# Reading a minibinder's interface with the methyltransferase RsmD

The starting design is a 68-residue minibinder that lies across strands, loops and a helix of its target, the 16S rRNA (guanine(966)-N(2))-methyltransferase RsmD from Desulfovibrio. Every structure and outcome here comes from computer prediction, and none from a laboratory measurement.

The target sequence: MRIISGRLGGRRIKTVEGEGYRPAMGKTRESLFSMLTSRGVVWEGARVLDLFAGSGSLAFEAVSRGAELAVLVENSAVAARCLADNIRQLGVEDCVRLIRDDVRKTLNNTPMGCFDLVFLDPPYRKNLLNATLQGLLKRNWLAPGALICAEIEKDAVVAAPDSLELLVERHFGQTRILIWTLA

The starting binder: MKFEDLRPYKGDFSKDDFLEQAREFLDRYGSLAENKSELIGLLSFRFFIPAEYWDDVEDEVDEYLRER

Computed backbone of the complex, before any changes:
């Protein structure tokens, strides 16, 4: 898998197989980042939270485009080692942090700051989206104007809290991308 | 007692130097955290923790909690 654009564009990212992880498709990532840019995301200086980080492809893309901080949460030991290797190989230790913990536990802790952009890519068929959105809103994780982005299976049931306004819903074959902001 | 007041630390460390910095961080800021998950979060935000140090860091957190 390769980073698409920015200062790390063309660089390879190691990915993990064998636990149902699939690398995000390049067209899906390209479309997501185009939509975020069109929605006014200012990449330079952005603070990014990547929940269920997996291979880190979304967070590394954001860093490549100018994000000043990306905090990645990943509970899988195999995926976390892959992420740590990618962080070192890309030379982004100064602006990327890896939390090896459960997302719900992390969100229930005191926030480490406010984030402009949150990525959610929960494992399919685990019904984690709605609980994660609730956990994200329970404490002050979100900066004013923050965007929350999820990639979910097309048939997943979404019950977002009323405090979130849906800005985008777009279908990509078997998945949907949803983007919210605070209402 | 806000995590947002902590800035990420940049530095190259040997393992022994890193663990000393981690212990000093826990001594200074560990009381801000209510549990092990928060302590690990604080350290992970403060430092990029090389994978080869993960077990040693967890041991330091466990020791801190036993003595707190």
């Amino acid at each position: 898998m390769r980073i698409i654009s920015g200062r790390l564009g063309g660089r390879r990212i190691k990915t993990v197989e064998g636990e149902g992880y699939r690398p995000a498709m390049g067209k899906t990532r390209e479309s997501l980042f185009s939509m975020l840019t069109s929605r006014g995301v200012v990449w330079e200086g952005a603070r990014v939270l990547d929940l269920f980080a997996g291979s880190g492809s979304l967070a590394f893309e954001a860093v490549s485009r100018g994000a000043e901080l990306a905090v990645l949460v990943e509970n899988s030991a195999v995926a976390a080692r892959c992420l740590a290797d990618n962080i070192r190989q890309l030379g982004v230790e100064d602006c990327v942090r890896l939390i090896r913990d459960d997302v719900r536990k992390t969100l229930n802790n005191t926030p480490m700051g406010c984030f402009d952009l949150v990525f959610l890519d929960p494992p399919y068929r685990k019904n984690l989206l709605n609980a994660t959105l609730q956990g994200l809103l329970k404490r002050n994780w979100l900066a004013p104007g923050a965007l929350i982005c999820a990639e979910i299976e097309k048939d997943a049931v979404v019950a977002a809290p009323d405090s979130l306004e849906l800005l985008v819903e777009r279908h990509f074959g078997q998945t949907r991308i949803l983007i919210w902001t605070l209402a | 007692m806000k995590f947002e007041d902590l800035r990420p630390y940049k530095g190259d460390f040997s393992k022994d130097d890193f663990l000393e910095q981690a212990r000093e961080f826990l001594d200074r800021y560990g009381s801000l955290a209510e549990n092990k998950s928060e302590l690990i979060g604080l350290l992970s935000f403060r430092f990029f923790i090389p994978a080869e140090y993960w077990d040693d860091v967890e041991d330091e957190v466990d020791e801190y909690l036993r003595e707190r």

The binder's second helix runs through the middle of the interface. Its F45 rests on the target's L69, V71 and M112 and makes a backbone hydrogen bond to R97. Along the same helix, S44 meets the target's I99, E38 meets N109, and S37 hydrogen-bonds to D101.

In the loop that follows, the binder's F48 lies against the target's I87, R88 and E93. From the third helix, E52 forms a salt bridge with R88, and W54 covers A80, R81, A84 and R100. In the binder's N-terminal loop, F3 touches the target's T110, and Y9 makes a backbone hydrogen bond to R97.

Each mutant is built on the running best and compared with it. Every replacement is in the binder.

## The second helix and the loop after it

What does P8->A + F48->L do? It is predicted to impair binding severely. Position 8 only skims the target, with either proline or alanine. Leucine at 48 keeps the target's I87 but lets go of R88 and E93, and the binder's E52 loses its salt bridge to R88. A flat ring probably covers those long side chains better than leucine can, though losing the proline may also loosen the N-terminal loop.

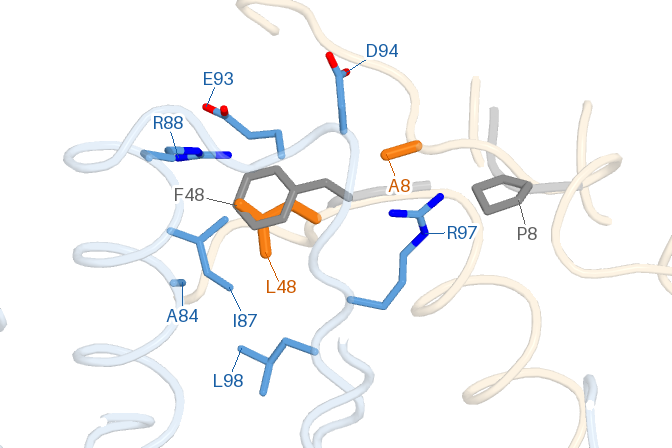
P8->A + F48->L near the target's I87, R88, E93 and R97, with old side chains in gray, new ones in orange and target residues in blue. Each close-up shows one of several predicted models, with close polar atoms joined by dashes; the description keeps to bonds found in a majority of the models.

How does F45->W + R46->K fare? The prediction is essentially unchanged, and the starting design stays the running best. Tryptophan keeps the target's V71 and M112, gives up L69, and reaches I99, F115 and W141. The backbone hydrogen bond to R97 now comes from position 46 instead of 45. This greasy patch seems to have room for a larger ring, with no net gain in this pairing.

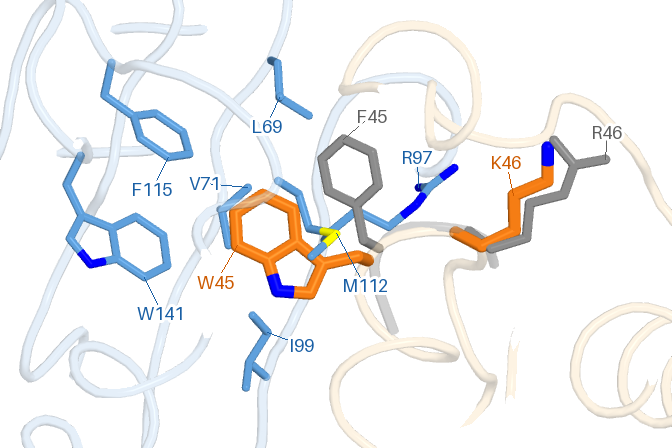
F45->W + R46->K among the target's L69, V71, R97, M112 and W141.

What about E38->Q + F48->I? This mutant is expected to reduce affinity sharply. It cannot be placed reliably on the target, so there are no new contacts to read. Glutamine removes a charge beside the target's N109, while isoleucine puts a shorter, branched side chain where the ring met I87, R88 and E93.

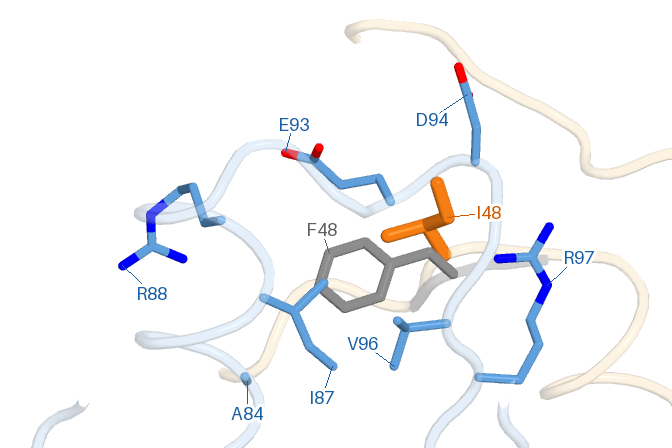
F48->I beside the target's I87, R88 and E93.

And S37->A + F48->I? It comes out far behind in the prediction, again without a dependable binding mode. Alanine lacks the hydroxyl that bonded to the target's D101. That could matter, but isoleucine at 48 is shared with the previous mutant and is the simpler suspect.

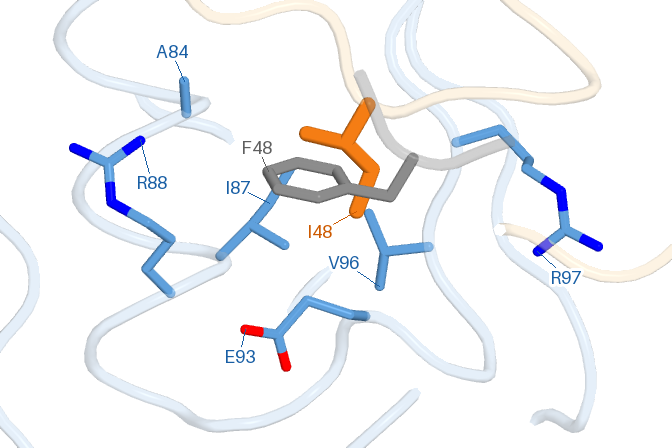
F48->I with the target's A84, I87, R88 and E93 around it.

What follows from F45->W + F48->D? Binding is predicted to be much weaker, and the model settles on no convincing arrangement. Since tryptophan at 45 was tolerated earlier, suspicion falls on the aspartate. It would bring a negative charge next to the target's nonpolar I87 and acidic E93.

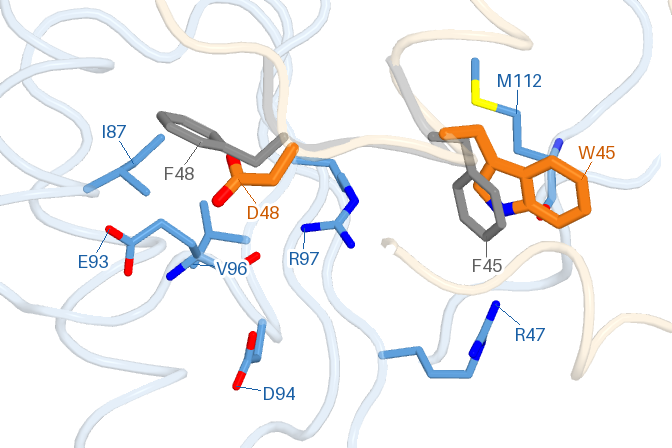
F45->W + F48->D laid onto the earlier design's pose, near the target's I87, E93, R97 and M112.

Where does E38->K + F48->Y + E52->Y land? It lands far behind in the prediction, with its position on the target uncertain. The mutant reverses the charge near the target's N109, adds a hydroxyl to the ring beside I87, and removes the acid that paired with R88. With all of that changing together, tyrosine at 48 cannot be judged separately.

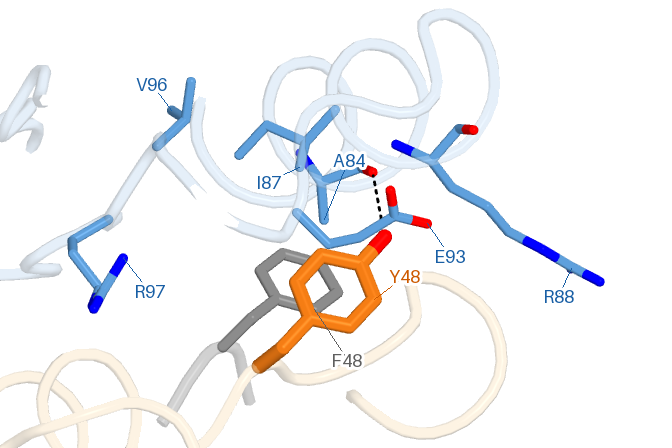
F48->Y next to the target's I87, R88 and E93.

What is the effect of M1->T + F45->D + W54->Y? A large drop in affinity is expected, and no trustworthy complex emerges. M1 had no lasting contact. Aspartate at 45 would press a charge into the target's L69, V71 and M112, which is usually costly, and tyrosine at 54 offers less surface to the helix carrying A80 and A84. Either could contribute.

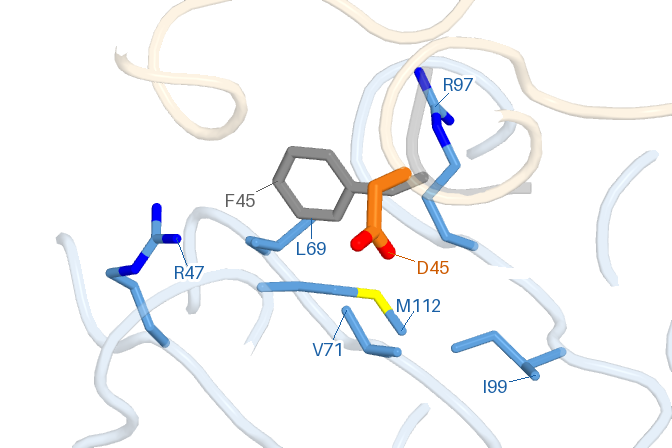
F45->D laid onto the earlier design's pose, facing the target's L69, V71 and M112.

## The N-terminal loop and the aromatic contacts

How does K10->R + F48->L compare? It is predicted to impair binding, and the binder shifts on the target. Lysine at 10 only grazed the target's D94, whereas arginine forms a salt bridge with E93. Leucine at 48 now meets A84, I87 and R88. The binder's E4 pairs with the target's R47, and its N35 hydrogen-bonds to N109.

These gains evidently fall short. As in the earlier leucine mutant, position 48 loses the target's E93, and E52 loses R88. The phenylalanine may help keep that salt bridge in place.

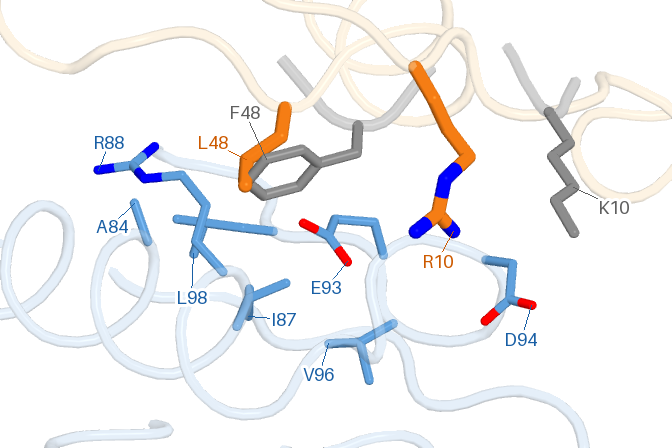
K10->R + F48->L with the target's A84, I87, R88, E93 and D94.

What comes of K10->I + F45->M? The mutant falls far behind in the prediction and has no well-defined placement. Methionine is nonpolar but flexible, and may fill the target's L69, V71 and M112 patch less well than a ring. Isoleucine also removes a positive charge near the target's D94, so the cause remains open.

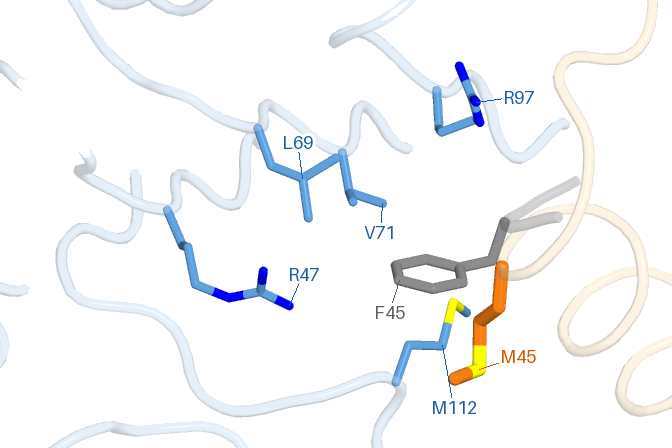
F45->M laid onto the earlier design's pose, by the target's L69, V71 and M112.

What does F3->L + K10->R change? Predicted binding stays about level, and the mutant is not kept. Leucine touches the target's T110 as phenylalanine did, and arginine leans more fully on D94 than lysine did. Because K10->R appears harmless here, F48->L is the likelier cause of the loss when those two were combined.

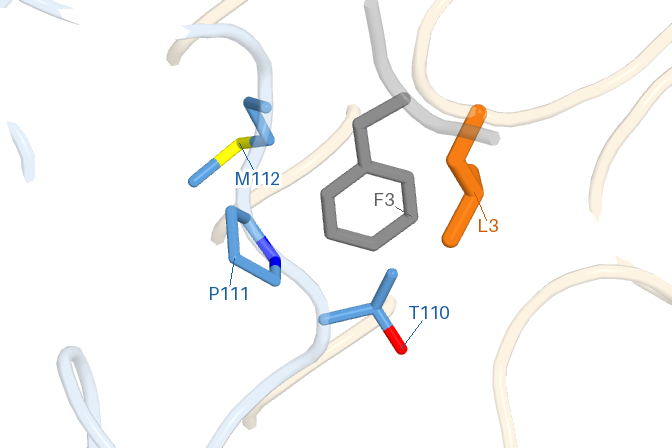
F3->L beside the target's T110, P111 and M112.

How about E4->F + P8->Y + F48->Q? It is expected to reduce affinity greatly, and the model cannot say where it sits. Bulky rings arrive at positions that only brushed the target, E4 near P111 and G113 and P8 near R97. Meanwhile a polar amide replaces the ring against I87. The effects cannot be separated, and the starting design remains the running best.

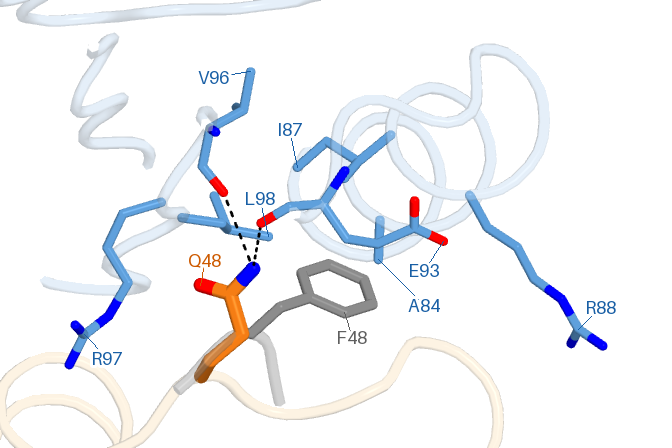
F48->Q near the target's I87, R88 and E93.

## The surface around the target's N109

What happens with L6->I + G41->Q? It is predicted to improve binding and becomes the running best. Position 6 has no stable contact before or after. Glycine at 41 scarcely reached the target's M112, but glutamine lies against N109 and M112 and hydrogen-bonds to both N109 and the backbone of T110.

Glutamine suits such a mixed surface, with a carbon stem for the methionine and an amide tip for the polar groups. It also favors a helix more than glycine does. The contacts point to G41->Q as the source of the gain, although it is never tested alone.

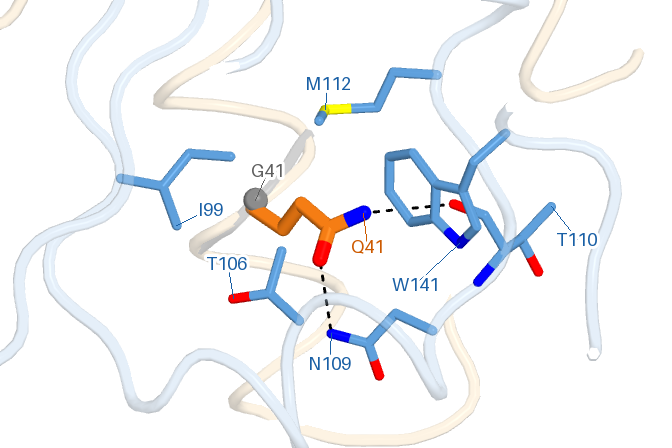
G41->Q among the target's I99, N109, T110 and M112.

What does K10->R + G11->A + E38->Q do on that background? It is expected to enhance affinity, and all three replacements are carried forward. Locally, contacts are lost. Positions 10 and 11 leave the target's D94, and Q38 only grazes N109, without the hydrogen bonds to T110 that E38 made in the previous running best.

The N-terminal loop also rearranges. The binder's F3 moves from the target's T110 onto R47, L69 and G113, while P8 leaves L69 and Y9 loses its backbone bond to R97. A better seat for F3 may explain the gain, but no single replacement can be credited. E38->Q's presence here does strengthen the earlier suspicion of F48->I.

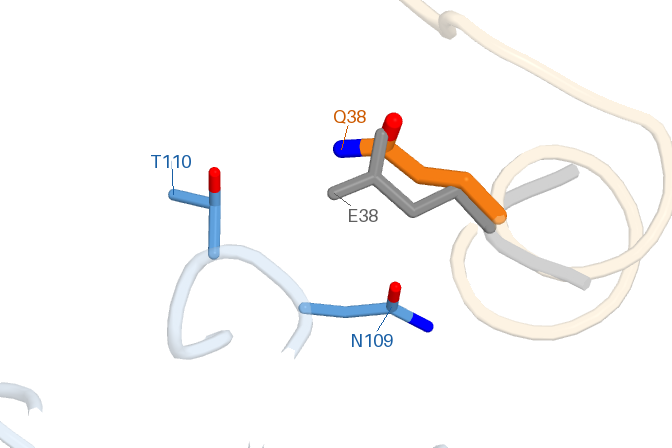
E38->Q next to the target's N109 and T110.

## The faces of the second and third helices

How does S44->A + A51->V turn out? It comes out behind in the prediction. In the running best, S44 only lightly touches the target's R97, L98 and I99, and alanine does the same. Valine at 51 makes fuller contact with R81 than alanine did. The contacts do not explain the loss, though valine's poorer fit in helices might play a part.

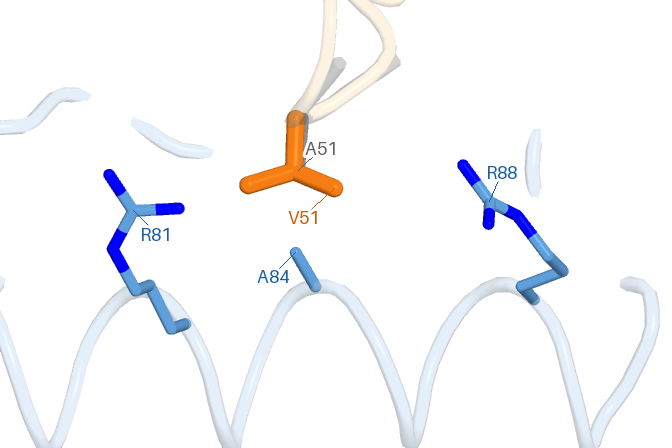
A51->V beside the target's R81, A84 and R88.

And S44->K + F45->Y? This pair is predicted to impair binding badly, leaving no credible docked structure. Lysine would put a long, positive side chain close to the target strand bearing R97 and R100. Tyrosine would add a hydroxyl near the nonpolar V71 and M112. Both are plausible liabilities.

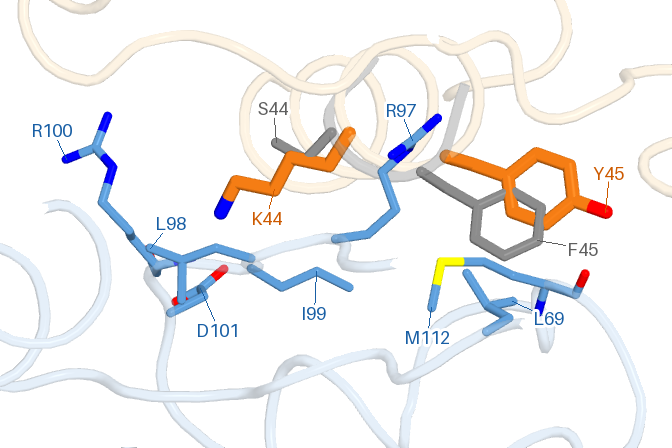
S44->K + F45->Y laid onto the earlier design's pose, near the target's R97, I99, R100 and M112.

What does Q41->L + R46->W bring? Affinity is expected to fall steeply. Leucine still touches the target's I99 and N109 and reaches W141, but it loses M112 and cannot make glutamine's hydrogen bond to N109. Tryptophan at 46 merely skims R97, as arginine did.

Elsewhere, the binder's M1 and L42 pick up the target's M112, and S37 bonds to N109. However, F3 loses C114, and W54 slips off A80 and A84. The result fits a need for a polar tip at 41, though the tryptophan could share the blame.

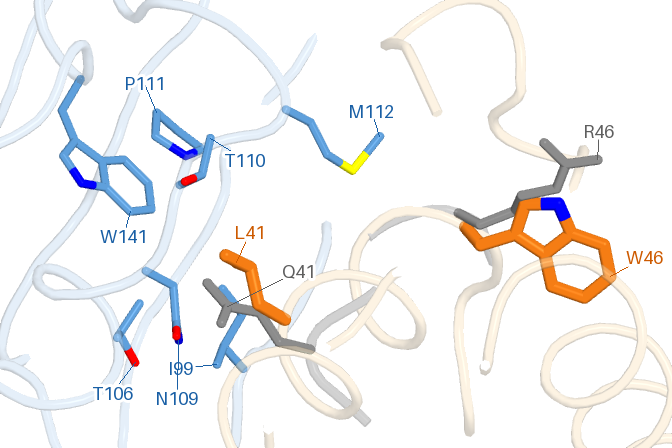
Q41->L + R46->W with the target's I99, N109, M112 and W141.

## What this target asks of a binder

The best design overall carries L6->I + K10->R + G11->A + E38->Q + G41->Q. It is predicted to bind better than the start, with a confidently modelled interface.

Its sequence: MKFEDIRPYRADFSKDDFLEQAREFLDRYGSLAENKSQLIQLLSFRFFIPAEYWDDVEDEVDEYLRER

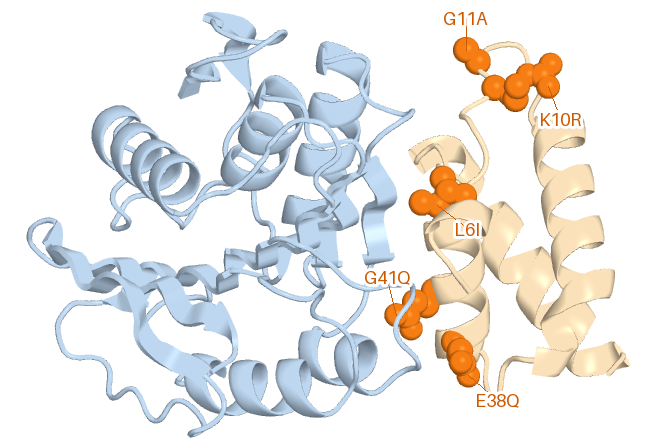
The whole final complex, with the target in pale blue, the binder in pale orange and side chains that differ from the start as orange spheres.

The predictions favor a large nonpolar ring at binder position 45, on the target's V71 and M112, where phenylalanine serves and tryptophan can be tolerated. They favor phenylalanine at 48, against I87 and E93. Every mutant that changes it falls behind, although each carries other replacements too. At 41 they favor glutamine, which covers I99 and M112 while hydrogen-bonding to N109.

Around this core, the best design keeps the binder's S37 bonded to the target's D101, E52 paired with R88, and W54 on A80, A84, L98 and R100. Its N-terminal loop seats F3 among the target's R47, L69, G113, C114 and F115, with I6 on L69 and backbone bonds from R7 to R97 and from Y9 to D94.

The predictions argue against charged or non-aromatic side chains at 45 and 48, and counsel caution with tyrosine at either site, lysine at 44 and a purely greasy residue at 41. Above all, they favor keeping the aromatic contacts intact while using an amide to reach the polar rim at the target's N109.